Nanobody design against adenosylcobinamide kinase

The target is adenosylcobinamide kinase from Bacillales, an enzyme of vitamin B12 biosynthesis. The sequence used may represent a single domain, and the binder is a 114-residue nanobody (VHH).

Target sequence: MQLVIGGAFSGKRKIVRERNRTFSWVSAYEGDMVEDWRTEWLEGTTLVLEGWEQWIASCLKKIENNDDIRKEFKALFQILIEEEEKRNNRVVLIMLDIGKGIVPIDKDDRRLRDIAGWIAQDAAQFAVQVEYVWNGLSRRLK

Starting nanobody sequence: QVQLVETGGGLVQPGGSLRLSCTASGFTISTSIPTWYRQAPGKQRELVAVILPALKIENYTDSVRGRFTISRDNTKNMVYLQMNSLKPEDTAVYYCNVDSGDSWGQGTQVTVSS

Predicted structure:
């Protein structure tokens, strides 16, 4: 499993798209649900999952306990790693680094920022490769 | 204190079906990750099925995919495992869990034999 992380407008999508691969793309920004990977992941393709902050935000509306939400995303990452091994095809996570910048005044936005940060740290622990994207450039952190 | 009680196991012929039930007390399953595990003699406990309720994901180990279905009833505080097309290799003690492995019940024995 690979993680590509960076700020808004950093060029994360472009860097992934320029790889010489065929992709199955699941994006919260296009209205996809995270479970759609089961039907959208075509055989022989690299799976890309993006818009994690929106999927996390949806969970925040339903569940008060941050640790319960974090546990669900950890379990999902383990499932994706197992599916990656089974299909012999790569999974790529594209995550917005929302931990940078001014701390939000609104407590719901602070809650999202904090839990998204924890989930990104967990994703980085599961990933075999981590790239940080800044100004259209990337650096491998892992 | 979480208490888990598994029921519905038994002896069944190959190709048969069983429905396992898990009653949880001291814990509300609506915010949990309901999971079924199994342990065959001399083997490690393995995950069989899981529900991620907030993410709307169900996942199964490959050997049971298409044959087993995990479900829950939040109003009864119960978790289920529907097992169809049972095979001898499904013989094991089945355990439910709702608290990430912190508490375990006694399990229910499933034996698939001619």
């Amino acid at each position: 499993m690979q993680l590509v992380i960076g700020g808004a407008f950093s060029g994360k999508r472009k860097i992934v798209r320029e790889r010489n691969r065929t992709f199955s793309w699941v994006s919260a920004y296009e209205g996809d649900m995270v479970e759609d990977w089961r039907t959208e992941w075509l055989e022989g393709t690299t799976l890309v999952l993006e818009g994690w902050e929106q999927w996390i935000a949806s969970c925040l509306k339903k569940i008060e306990n941050n640790d319960d939400i974090r546990k669900e995303f950890k379990a999902l990452f383990q499932i994706l790693i197992e599916e990656e091994e089974k299909r012999n095809n790569r999974v790529v996570l594209i995550m917005l680094d929302i931990g940078k910048g001014i701390v939000p005044i609104d407590k719901d936005d602070r809650r999202l920022r904090d839990i998204a940060g924890w989930i990104a740290q967990d994703a980085a622990q599961f990933a075999v490769q981590v790239e940080y994207v800044w100004n259209g450039l990337s650096r491998r952190l892992k | 204190q979480v208490q888990l009680v598994e029921t519905g196991g038994g002896l069944v012929q190959p190709g048969g079906s069983l429905r396992l039930s898990c009653t949880a007390s001291g814990f509300t399953i609506s915010t949990s990750i309901p999971t079924w595990y199994r342990q065959a003699p001399g083997k490690q406990r393995e995950l069989v099925a899981v529900i991620l309720p907030a993410l709307k994901i169900e996942n199964y180990t490959d050997s049971v995919r298409g044959r087993f279905t995990i479900s829950r009833d939040n109003t009864k505080n119960m978790v289920y495992l529907q097992m169809n097309s049972l095979k001898p290799e499904d013989t094991a003690v089945y355990y439910c869990n709702v608290d990430s492995g912190d508490s375990w019940g006694q399990g229910t024995q499933v034996t698939v034999s001619s």

Residues are numbered sequentially along each chain, without an antibody numbering scheme. The site is mostly helical. Hydrophobic target residues, including Cys59, Phe73, Ala75, Leu76 and Ile79, lie among charged ones such as Glu35, Arg38, Lys71 and Glu72. The starting nanobody meets this surface mainly through CDR2, with help from CDR1 and the framework.

All structures and outcomes here come from computational prediction, and none is a laboratory measurement. Each mutant is built on and compared with the template, meaning the best design up to that point. Substitutions are always in the nanobody, and target residues are identified as such.

1. Ala54→Ile. In CDR2, Ala54 rests against target Cys59 and makes a backbone hydrogen bond to target Glu72. The mutant's predicted grip on the target tightens. Ile54 keeps both interactions and extends its packing to target Ile63, Asp68, Ile69 and Glu72, probably filling space that a methyl group leaves empty. Elsewhere, nanobody Thr31 gains a backbone hydrogen bond and Asp99 a salt bridge, both to target Lys71. This mutant becomes the template.

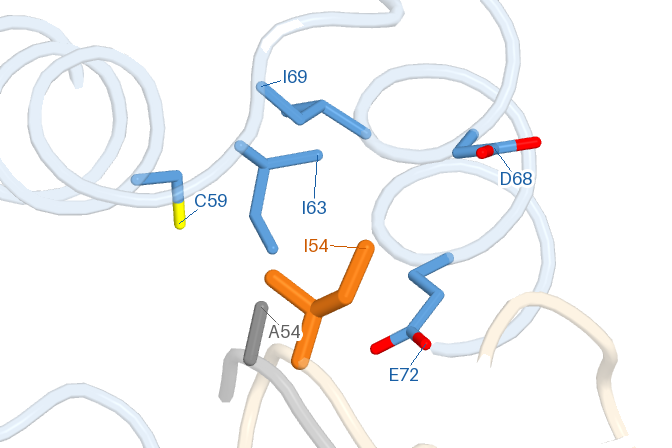
Ala54→Ile with target Cys59, Ile63, Asp68, Ile69 and Glu72, showing the old side chain in gray, the new one in orange and target residues in blue. Throughout, dashed lines are the polar contacts of just the one model drawn; the text follows the consensus of the predictions, so the two can differ.

2. Thr31→Val + Ile54→Gly. Thr31 in CDR1 has the backbone hydrogen bond to target Lys71, and Ile54 occupies the patch around target Cys59, Ile63 and Ile69. The predicted strength of binding shrinks sharply. The mutant cannot be placed reliably on the target. Emptying the patch is a likely cause, although the two substitutions are not separated. The template stays.

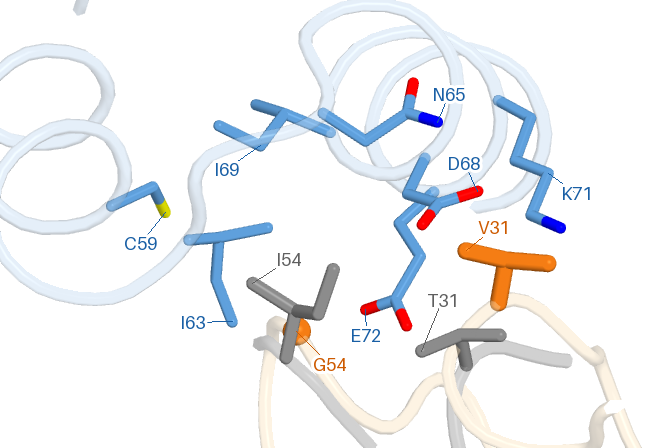
Thr31→Val + Ile54→Gly, laid onto the template's pose, with target residues including Cys59, Ile63, Ile69, Lys71 and Glu72.

3. Leu52→Tyr. Leu52 in CDR2 lies against target Ala75, Leu76 and Ile79. Bearing this substitution, the nanobody is predicted to bind much less strongly. No dependable binding pose emerges, perhaps because a rigid aromatic ring needs more room than this helix face allows. Leu52 is kept.

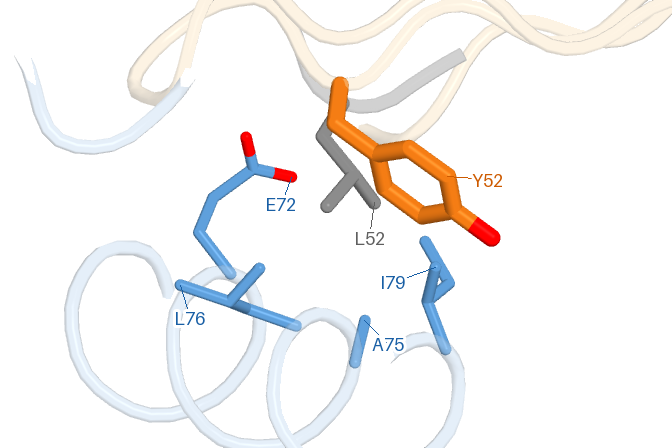
Leu52→Tyr with target Glu72, Ala75, Leu76 and Ile79.

4. Lys56→Met + Asp99→Tyr. Lys56 in CDR2 sits near the like charge of target Lys62, while Asp99 in CDR3 forms a salt bridge with target Lys71. The modelled grip neither tightens nor loosens appreciably. Met56 only grazes target Glu35, Tyr99 leans on target Ala75, and nanobody Thr31 loses its hydrogen bond. Relief of repulsion and new packing may offset the lost polar contacts. Neither substitution is carried forward.

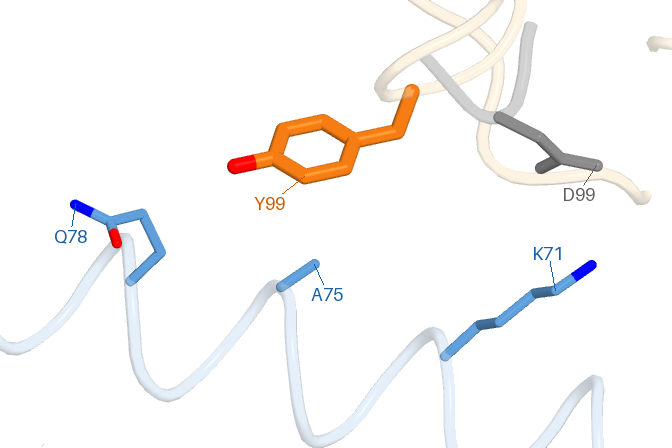
Asp99→Tyr with target Lys71, Ala75 and Gln78.

5. Leu55→Ile + Lys56→Arg + Ile57→Val + Ser100→Tyr. In CDR2, Leu55 contacts target Glu72, Phe73 and Leu76, Lys56 is near target Lys62, and Ile57 touches target Glu35 and Leu76. Ser100 in CDR3 has no stable partner. The computed strength of binding grows. Ile55 and Val57 preserve the old contacts, Arg56 forms a salt bridge with target Glu35, and Tyr100 reaches target Ala75. Nanobody Glu58 loses a backbone hydrogen bond to target Arg38. The new charge pair and ring contact are plausible contributors, but this mutant isolates neither. All four substitutions enter the template.

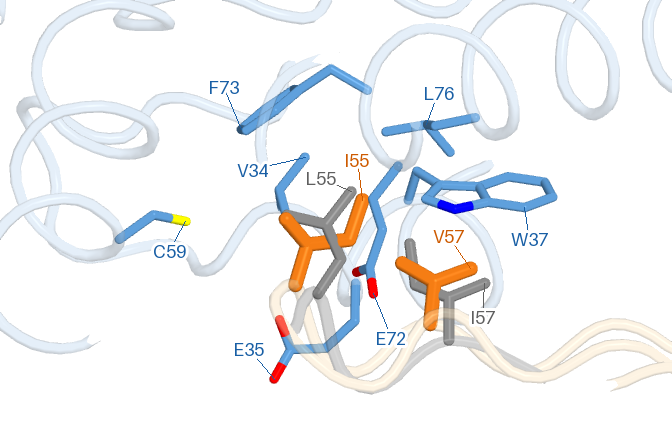
Leu55→Ile + Ile57→Val with target residues including Val34, Glu35, Glu72, Phe73 and Leu76.

6. Ser32→Ala + Tyr100→Leu. Ser32 in CDR1 brushes target Lys71, and Tyr100 lies against target Ala75. With these substitutions, the nanobody is expected to bind less strongly. Ala32 remains marginal, and Leu100 only skims target Ala75 and Gln78. Target Arg38 loses its hydrogen bond with nanobody Asn59 and regains one with the Glu58 backbone. Poorer packing at position 100 may explain part of the decline. The template is unchanged.

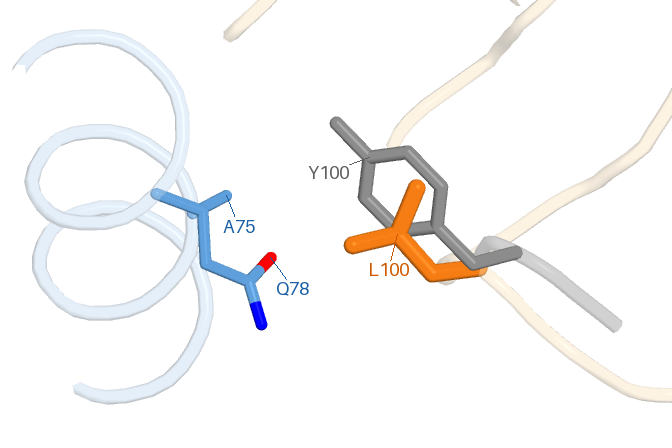
Tyr100→Leu with target Ala75 and Gln78.

7. Pro53→Leu + Ile54→Val + Arg56→Ser + Asp99→Tyr. Pro53 in CDR2 lightly touches target Glu72, and Ile54 fills its patch. Arg56 and Asp99 form salt bridges with target Glu35 and Lys71, respectively. The predicted grip loosens greatly. Leu53 meets target Ile63 and Glu72, Ser56 makes backbone hydrogen bonds to target Glu35 and Arg38, and Tyr99 contacts target Ala75. However, both salt bridges vanish, Val54 no longer reaches target Asp68 or Ile69, and nanobody Ile55 and Val57 leave target Leu76. The loop appears to shift, with no single substitution clearly responsible. The mutant is dropped.

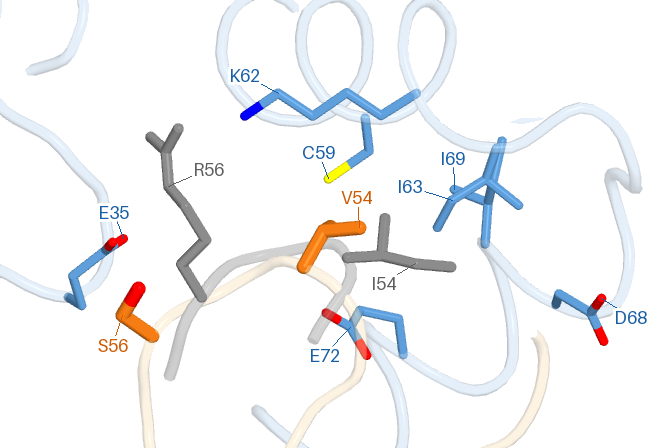
Ile54→Val + Arg56→Ser with target residues including Glu35, Cys59, Lys62, Ile63 and Ile69.

8. Ser32→Gly. Ser32 has only glancing contact with target Lys71. The modelled strength of binding falls steeply. Gly32 grazes target Glu72, and both the Thr31 hydrogen bond and the Asp99 salt bridge from the nanobody to target Lys71 disappear. Glycine may make CDR1 too flexible to hold the surrounding contacts in place. The template keeps Ser32.

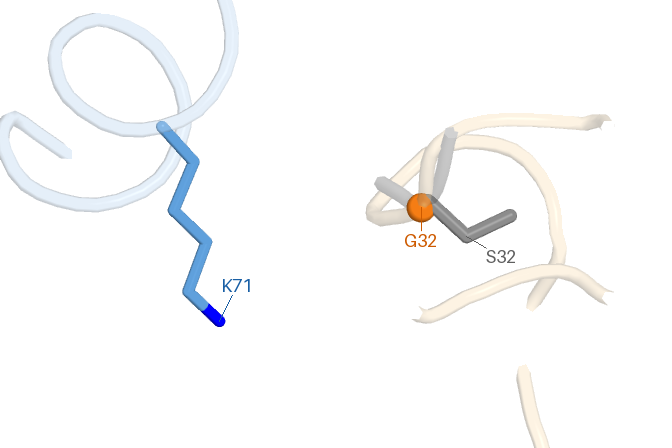
Ser32→Gly with target Lys71.

9. Ile55→Asn. Ile55 nestles against target Glu72, Phe73 and Leu76, with a backbone hydrogen bond to Glu72. Carrying this substitution, the nanobody is predicted to bind far less strongly. Its position on the target becomes uncertain. A polar amide is probably costly to bury against phenylalanine and leucine, where both Leu and Ile are accommodated. Ile55 stays.

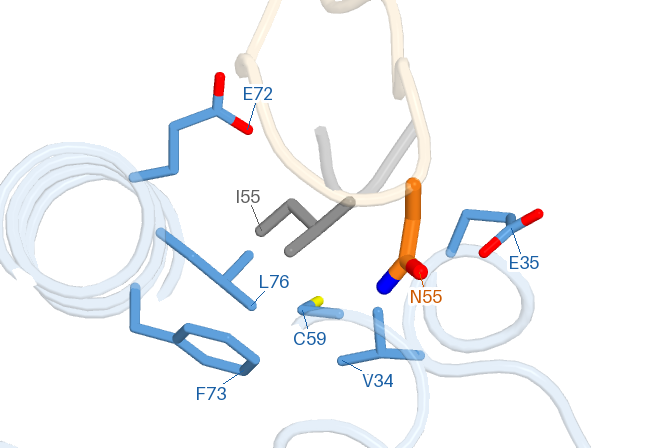
Ile55→Asn, laid onto the template's pose, with target residues including Val34, Glu72, Phe73 and Leu76.

10. Tyr100→Val. Tyr100 rests on target Ala75. The computed grip loosens. Val100 makes no persistent contact, and nanobody Thr31 loses its hydrogen bond to target Lys71. Together with mutant 6, this suggests that smaller aliphatic side chains cannot match the reach of the ring. Tyr100 is retained.

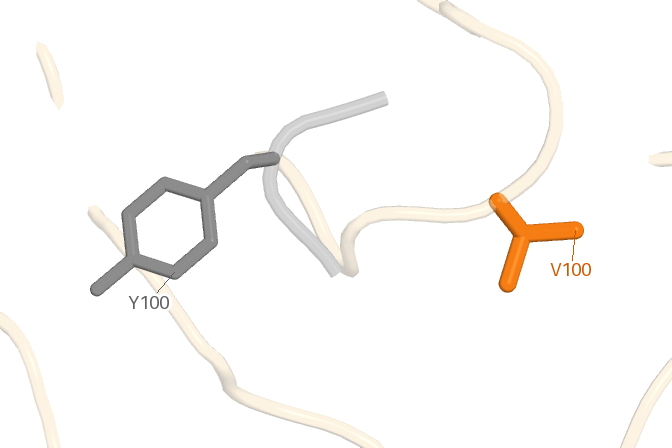
Tyr100→Val, with the template laid onto the mutant's pose and no target residue near enough to draw.

11. Asn59→Ile. Asn59 in CDR2 hydrogen-bonds to target Arg38 and touches target Ile79. The predicted strength of binding shrinks markedly. Ile59 keeps the Ile79 contact, but its side chain cannot make the hydrogen bond. Nanobody Leu52 also loses contact with target Glu72 and Ala75, and Arg56 loses its salt bridge. The polar side chain may therefore help seat the whole loop. The template stands.

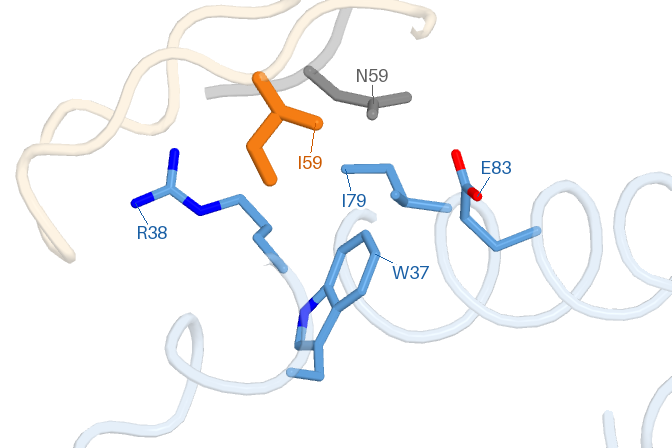
Asn59→Ile with target Trp37, Arg38, Ile79 and Glu83.

12. Ser32→His + Glu58→Ile. Ser32 just reaches target Lys71, and Glu58 in CDR2 just reaches target Arg38. Bearing this pair, the nanobody is predicted to bind more strongly. His32 still only brushes Lys71, and Ile58 has no stable target contact. Nanobody Arg56 adds packing against target Glu35, while framework Arg65 loses a salt bridge to target Glu83. These contacts do not clearly explain the gain. Both substitutions join the template.

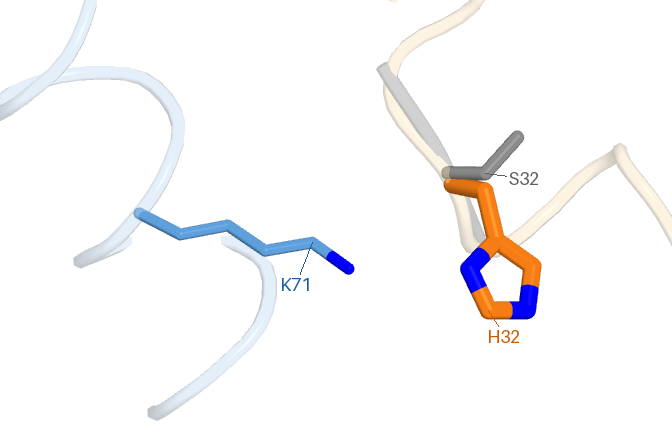
Ser32→His with target Lys71.

13. Ile54→Ser. Ile54 contacts target Cys59, Ile63, Asp68, Ile69 and Glu72. The modelled grip loosens severely. Ser54 keeps the backbone hydrogen bond to target Glu72 and adds another hydrogen bond to it, but packs against target Ile63 alone. The extra bond apparently cannot make up for the lost hydrophobic burial. Ile54 remains.

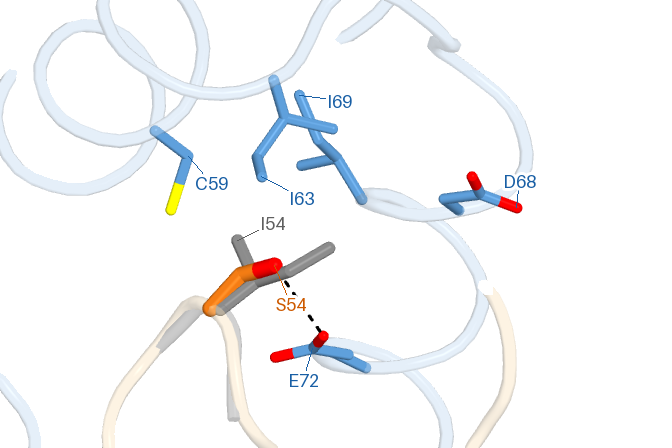
Ile54→Ser with target Cys59, Ile63, Asp68, Ile69 and Glu72.

14. Ile33→Tyr + Leu52→Tyr + Ile54→Tyr + Asn59→Ser. Ile33 in CDR1 lies against target Lys71 and Glu72, and Leu52 against target Glu72, Ala75 and Leu76. Ile54 fills its patch, and Asn59 bonds to target Arg38. The expected strength of binding drops sharply. No reliable pose is found, possibly because the added rings crowd the interface. Leu52→Tyr alone has a similar effect in mutant 3, so little can be concluded about the other substitutions. None is kept.

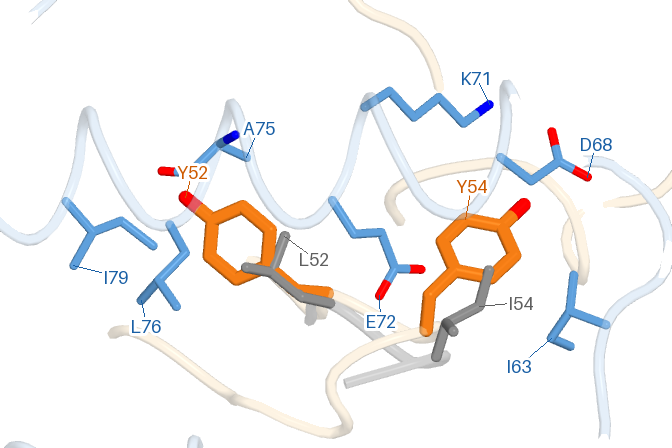
Leu52→Tyr + Ile54→Tyr, laid onto the template's pose, with target residues including Ile63, Glu72, Ala75 and Leu76.

15. Leu52→Trp + Tyr100→Ser. Leu52 touches target Glu72, Ala75 and Leu76, and Tyr100 also touches target Ala75. With this pair, the nanobody is computed to bind much less strongly. Its placement is again unresolved. Earlier templates dock with Ser100, which points to the bulk of Trp52 as the likelier cause, though both may contribute. The template is retained.

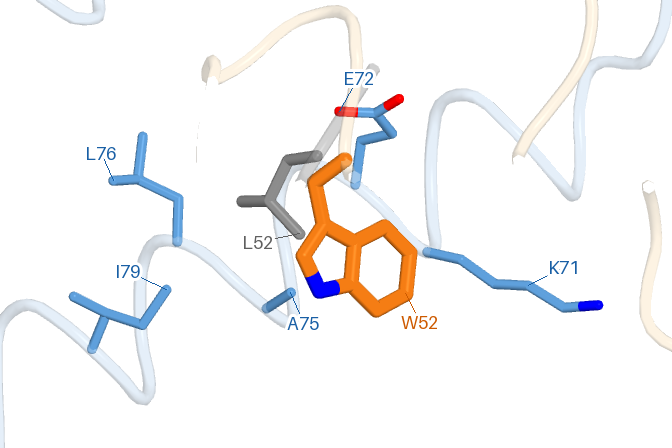
Leu52→Trp with target Lys71, Glu72, Ala75, Leu76 and Ile79.

16. Pro53→Glu. Pro53 sits against target Glu72. The predicted grip is essentially unchanged. Glu53 trades that packing for a backbone hydrogen bond to the same residue, plausibly through the amide hydrogen that proline lacks. The exchange appears roughly even, and Pro53 stays.

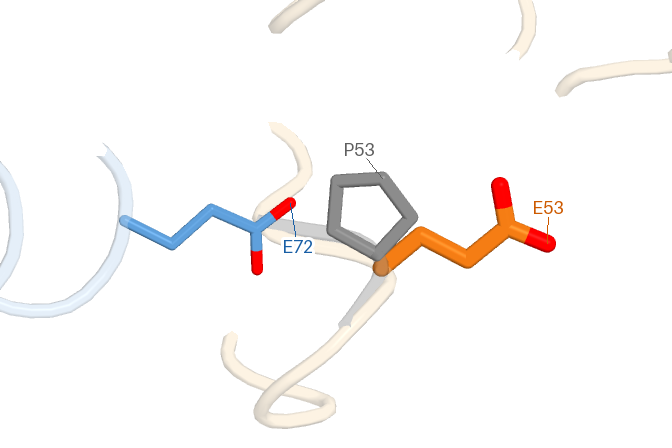
Pro53→Glu with target Glu72.

The best design overall is mutant 12, which carries Ser32→His + Ala54→Ile + Leu55→Ile + Lys56→Arg + Ile57→Val + Glu58→Ile + Ser100→Tyr. It is predicted to bind far more strongly than the starting nanobody, and its interface is modelled with confidence.

Final nanobody sequence: QVQLVETGGGLVQPGGSLRLSCTASGFTISTHIPTWYRQAPGKQRELVAVILPIIRVINYTDSVRGRFTISRDNTKNMVYLQMNSLKPEDTAVYYCNVDYGDSWGQGTQVTVSS

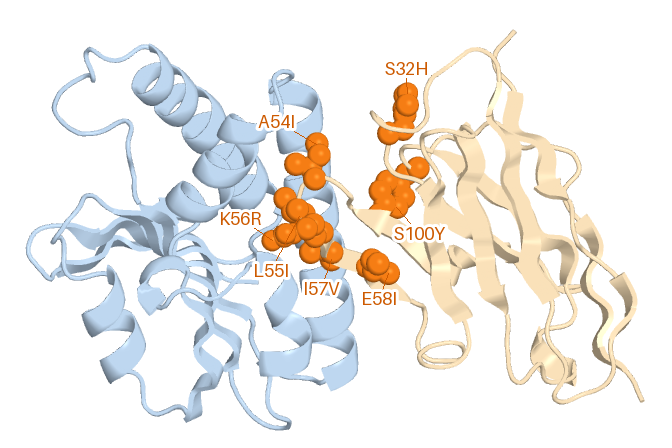
The final complex, with the target in pale blue, the nanobody in pale orange and side chains that differ from the start as orange spheres.

For this target, the predictions favor an aliphatic CDR2 core. Nanobody position 54 does best with Ile against target Cys59, Ile63 and Ile69. Position 55 takes Ile or Leu against target Phe73 and Leu76, and position 52 suits Leu against target Ala75 and Leu76. Nanobody Ile33 and Val57 extend this packing, while the backbones of residues 54 and 55 hydrogen-bond to target Glu72.

Around that core, the favored design pairs nanobody Asn59 with target Arg38, Arg56 with target Glu35, and Tyr100 with target Ala75. Salt bridges also join nanobody Asp99 to target Lys71 and framework Asp62 to target Lys86, although the first can be lost without net cost in one combination. Position 53 tolerates Pro or Glu, and His32 and Ile58 are supported only as a pair.

The predictions argue against aromatic residues at nanobody position 52, small or polar residues at 54, Asn at 55, Ile at 59, smaller aliphatic replacements for Tyr100, and Gly at 32.